Client: Which surface of the target, an mRNA interferase from Actinomycetota, does this minibinder cover?

Consultant: It covers hydrophobic side chains on the target's helices and strands, along with the polar and charged loops beside them. All structures and outcomes here are computed, not measured.

Client: The target sequence is: MSALRGEVWLIDFGDPIGREQAGRRPAVVISADALNESRAGVIIVVPTTTRYRGLPSHIELDPASSGLSEISYAKCEDVKSISEERQIARLGLIGQEPLFEIGRVLRLLFDI

The starting binder, our first parent, is: MSEEERFELAKAHALNLASQVIDDFEAKRDELTEGDEKFLARLEELQELIEKSKNSEELKAPASEFLDAIEEN

Co-folded model of the target and the binder:
């Protein structure tokens, strides 16, 4: 089943590598719906953490609007492509404002 | 952070994501539609331009086009 841009999914990221977050974690789908529907079976996601770090690349997600159980932060610097097969469960949908902020921060990270 | 360090980090971010998406598309090469193959070819073209960039000025257009391709229609 294809994810939609802005949805929050529980994703199995597998084993940790270095300081990379691993295991099952919520992530925000940022890839366009058309890309998510491709035969490549890939989605592009921004993983979340509940640990507050105050970094400008971390976007706060309100639990009431995202389907998450507690305040969480989308770690834009950890954006990655994954197989849709790693999707476990749909948790919710973030609001338009945090989704826009994720896009803005990604562009800043790419020096745009 | 110096301007040069900022450029190198941005380039590394862009290449890392582009490589992941391209590799994932390549893994399903036999299943791709003609539209998917055109999209992959565009991503490969953008990846090459990003790789060849020598400064923020050269990086800006291909990196922006790459993010637009991923997030927009």
């Amino acid at each position: 089943m294809s994810a939609l841009r802005g949805e929050v999914w529980l994703i199995d990221f597998g084993d940790p590598i270095g300081r990379e977050q691993a295991g099952r974690r919520p992530a925000v789908v940022i890839s366009a719906d058309a890309l998510n529907e491709s035969r490549a079976g890939v989605i592009i996601v921004v993983p979340t953490t509940t640990r507050y770090r105050g970094l400008p690349s971390h976007i706060e997600l309100d639990p009431a609007s995202s389907g998450l159980s507690e305040i969480s932060y989308a770690k834009c610097e950890d954006v990655k492509s994954i197989s849709e097969e790693r999707q476990i469960a749909r948790l919710g949908l973030i609001g338009q404002e945090p989704l826009f902020e994720i896009g803005r921060v990604l562009r800043l990270l790419f020096d745009i | 952070m110096s301007e040069e360090e900022r450029f190198e980090l941005a380039k590394a971010h862009a290449l890392n994501l582009a490589s992941q998406v391209i590799d994932d598309f390549e893994a399903k090469r036999d299943e791709l539609t003609e539209g998917d193959e055109k999209f992959l070819a565009r991503l490969e073209e953008l990846q090459e331009l990003i790789e060849k960039s020598k400064n923020s000025e050269e990086l800006k257009a291909p990196a922006s086009e790459f993010l637009d391709a991923i997030e927009e229609n």

What does F25->Y + F39->M do? Binder F25 rests against target S38, A40 and V42, and binder F39 against target L35.

Consultant: It ranks far lower. Y25 keeps only target A40, and M39 has no lasting contact. Both lose nonpolar packing, so either could be responsible.

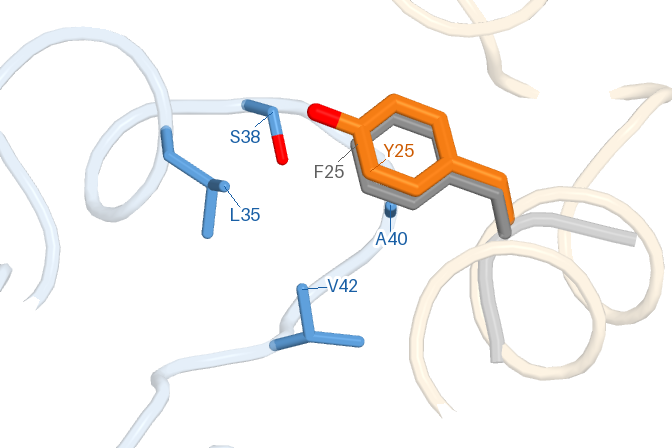
F25->Y beside target L35, S38, A40 and V42, with the old side chain gray, the new one orange and the target's residues blue. These views use one predicted model apiece and draw its polar contacts as dashes; the text goes by what most predictions agree on, which may be fewer bonds.

Client: And E31->Q + L67->M? Binder E31 grazes target R39, while L67 lies against target L106, R107 and F110.

Consultant: The pair is expected to reduce affinity sharply. Both new residues keep the same neighbors, though binder Q20, S64 and F66 lose packing. The local contacts don't explain the drop.

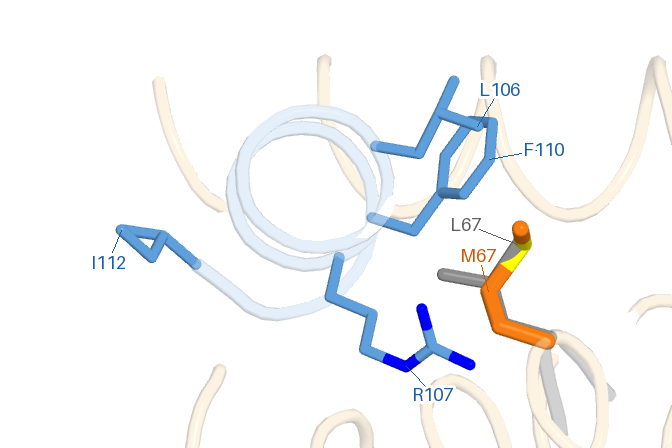
L67->M with target L106, R107, F110 and I112.

Client: Next is F7->M + E71->K. Binder F7 brushes target D111, and E71 forms salt bridges with target R5 and R107.

Consultant: This ranks much worse. M7 remains peripheral, while K71 touches target R5 and I30 and brings a positive charge near both arginines. Repulsion is the likely cause, though the change isn't tested alone.

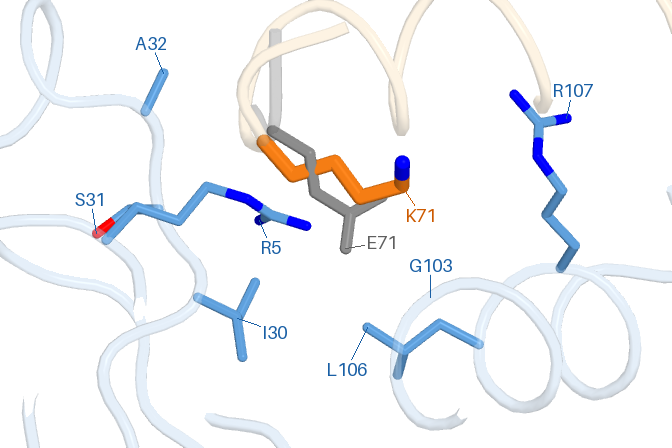
E71->K with target R5, I30 and R107.

Client: What about F66->Y, where the binder's ring meets target F110?

Consultant: It ranks far below the parent. Y66 has no stable hold on the target. Its added hydroxyl probably suits this nonpolar setting poorly.

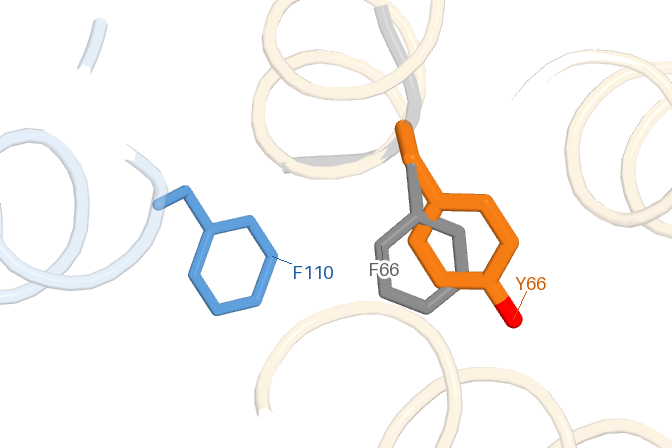
F66->Y beside target F110.

Client: Binder D36 touches target S38 and hydrogen-bonds to the backbone of target R39. How does D36->A fare?

Consultant: Expect a large reduction in affinity. A36 only skims target S38, and a methyl group cannot accept the hydrogen bond, which may anchor this edge of the interface.

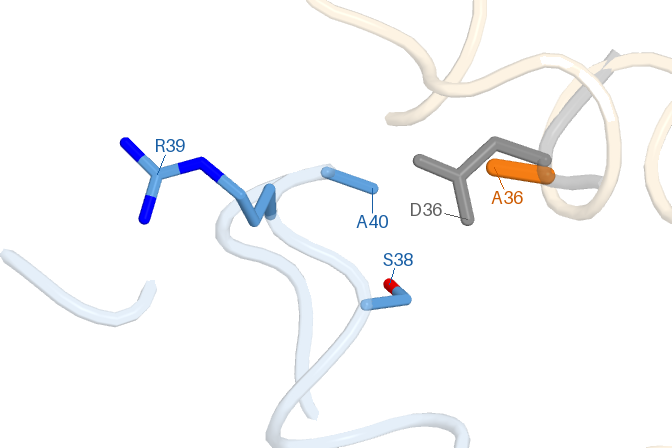
D36->A with target S38, R39 and A40.

Client: And A10->N + H13->M? Both binder residues touch target F110, and A10 also meets target D111.

Consultant: That ranks lower. M13 adds target E77 and L109, but N10 loses D111. A larger polar residue may fit badly at position 10, but the two effects can't be separated.

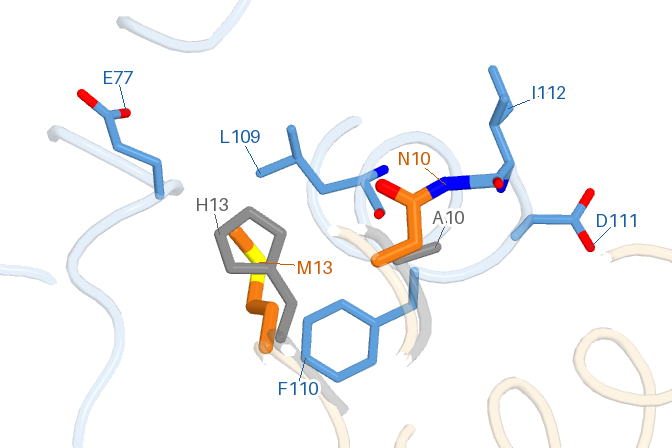
A10->N + H13->M with target E77, L109, F110 and D111.

Client: How about H13->D + F66->Y, at binder positions that both contact target F110?

Consultant: It ranks far worse. The model finds no reliable placement for the binder, so there are no contacts to read. F66->Y is costly by itself, leaving the aspartate's share unknown.

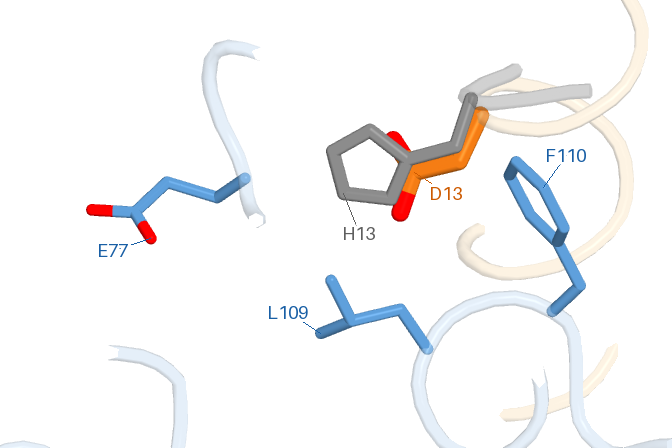
H13->D with target E77, L109 and F110.

Client: What happens with F25->L, at the binder ring that covers target S38, A40 and V42?

Consultant: Affinity is expected to fall steeply. L25 only grazes target A40 and V42, and binder D36 loses its hydrogen bond. Leucine seems too small to span this patch.

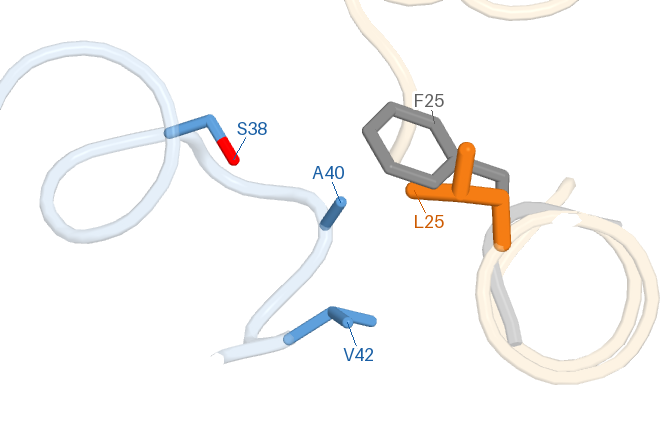
F25->L with target S38, A40 and V42.

Client: And H13->F? The binder's histidine touches just target F110.

Consultant: This ranks higher and becomes the parent. F13 reaches target E77, V79, L109 and F110, and binder N73 gains a hydrogen bond to the backbone of target D33. A nonpolar ring probably fills this largely hydrophobic site more completely.

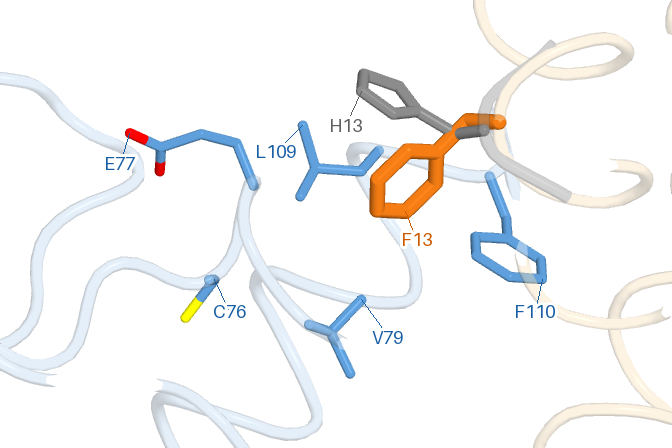
H13->F with target E77, V79, L109 and F110.

Client: With F13 in place, what about D36->G? Binder D36 holds target S38 and the backbone of target R39.

Consultant: The design ranks much lower. G36 hardly reaches target S38 and, like alanine, loses the hydrogen bond, again suggesting that the aspartate is an anchor.

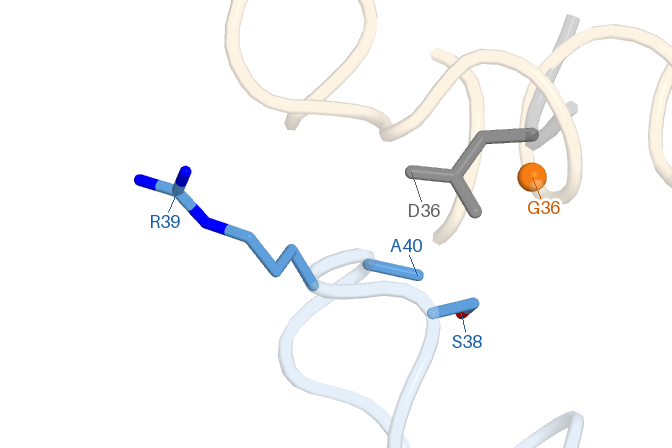
D36->G with target S38, R39 and A40.

Client: And F13->W, where the binder's phenylalanine meets target E77, V79, L109 and F110?

Consultant: It is expected to reduce affinity. W13 loses target V79, and binder F66 loses target F110. The bulkier ring may sit less snugly and disturb its neighbors.

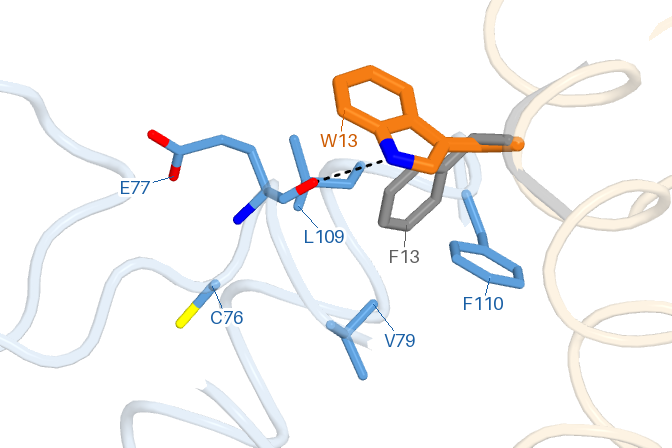
F13->W with target E77, V79, L109 and F110.

Client: How does F25->W + E71->G do? In this parent, binder F25 touches target S38 and A40, and E71 pairs with target R5 and R107.

Consultant: Far worse than the parent, in the ranking. W25 keeps those contacts and adds target V42, while G71 offers only a backbone hydrogen bond to target R5. The missing salt bridges are the likelier cause, but tryptophan may contribute.

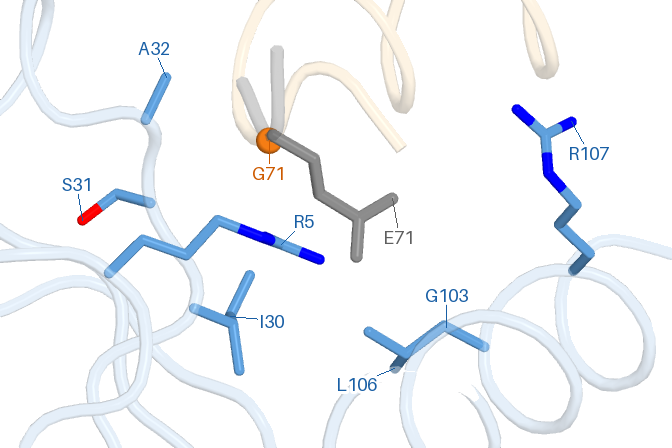
E71->G with target R5 and R107.

Client: What of L17->F? Binder L17 sits against target V79 and K80.

Consultant: That ranks worse. F17 keeps target V79 but trades K80 for I44 and F110, while binder Q20 and F66 lose packing. The ring may crowd a space that leucine fits.

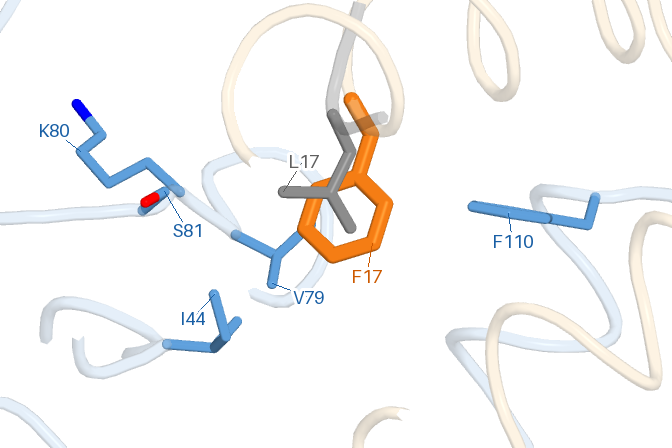
L17->F with target I44, V79, K80 and F110.

Client: And T33->S, at a binder loop residue that brushes target R39?

Consultant: The ranking is about the same, and the parent stays. S33 is just as marginal, so the lost methyl group probably matters little.

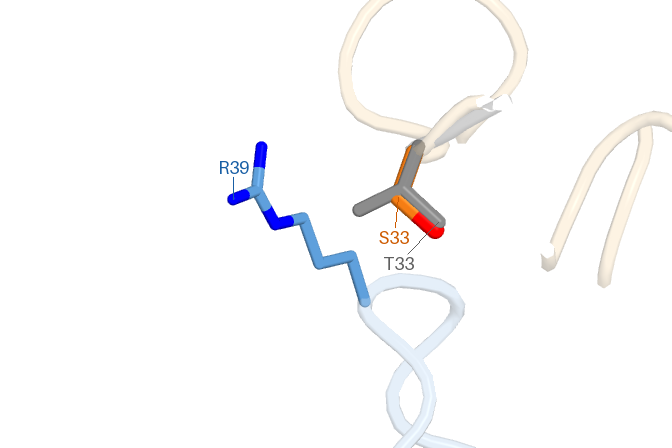
T33->S beside target R39.

Client: Next is D24->H + L59->H. Binder D24 touches target V42 and hydrogen-bonds to target S81, while L59 skims target F110.

Consultant: Together they are expected to enhance affinity, and both join F13 in the parent. H24 keeps the aspartate's contacts and adds packing against target S81 and I82. H59 hydrogen-bonds to the backbone of target F110, and binder K60 to that of target D111. Histidine offers both a flat surface and polar nitrogens, which may suit these sites, but neither change can be credited alone.

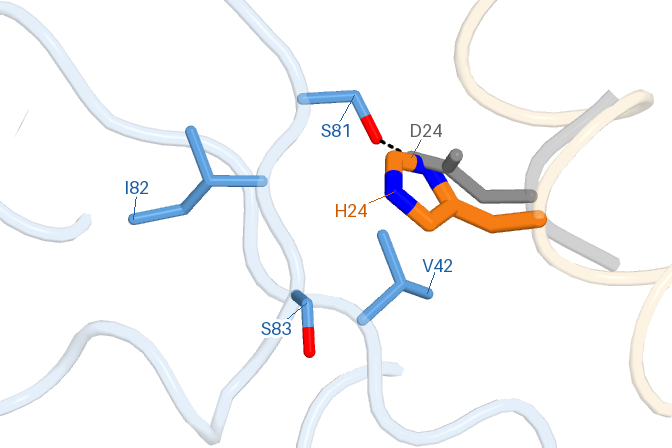
D24->H with target V42, S81, I82 and S83.

Client: What about D30->P + N73->S? Binder D30 has no lasting target contact, and N73 touches target D33 and hydrogen-bonds to its backbone.

Consultant: It ranks roughly level, so neither is kept. P30 stays off the interface, and S73 only grazes target A32 and A34. The hydrogen bond to D33 appears dispensable.

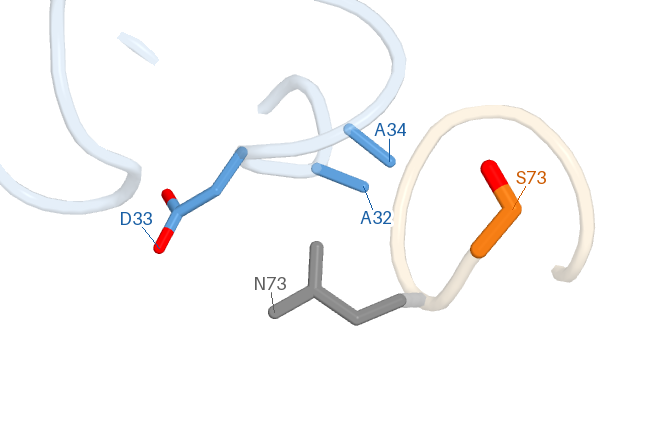
N73->S with target A32, D33 and A34.

Client: And L67->F + E71->K? Binder L67 contacts target L106, R107, F110 and I112, and E71 bridges to target R5 and R107.

Consultant: This ranks far lower, and the model cannot place the binder with confidence. Charge reversal plausibly hurts again, and the larger ring may not fit, but their shares are unknown.

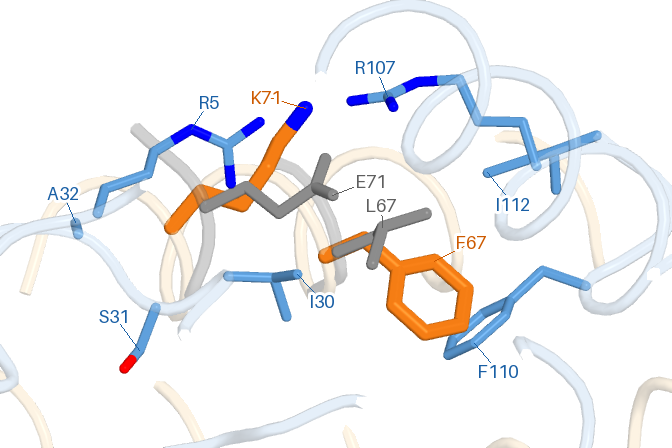
L67->F + E71->K laid onto the earlier design's pose, with target R5, R107, F110 and I112.

Client: Which design is best overall?

Consultant: The one with H13->F + D24->H + L59->H. It ranks far higher than the start, and its interface is predicted with confidence.

Its sequence is: MSEEERFELAKAFALNLASQVIDHFEAKRDELTEGDEKFLARLEELQELIEKSKNSEEHKAPASEFLDAIEEN

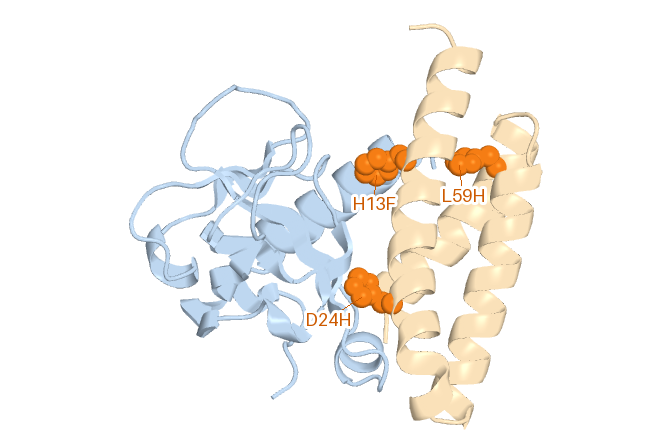
The whole final complex, target pale blue and binder pale orange, with side chains that differ from the start as orange spheres.

Client: So what does this target want from a binder?

Consultant: The predictions favor nonpolar side chains of the right size around target F110 and neighboring V79: phenylalanine at binder positions 13 and 66, and leucine at 17. Binder A10 and L67 look worth keeping, though they change only in pairs. The target patch at S38, A40 and V42 favors phenylalanine at binder position 25.

Around that core, they favor polar partners: binder D36 for the backbone of target R39, binder E71 for target R5 and R107, and, as a pair, binder H24 and H59 for target S81 and the F110 backbone. Binder positions 30, 33 and 73 tolerate the changes tried.

In the binder, they argue against extra bulk at 13 or 17, tyrosine at 66, leucine at 25 and trimming the side chain at 36. Removing or reversing the negative charge at 71 also looks costly, though that evidence comes from paired changes.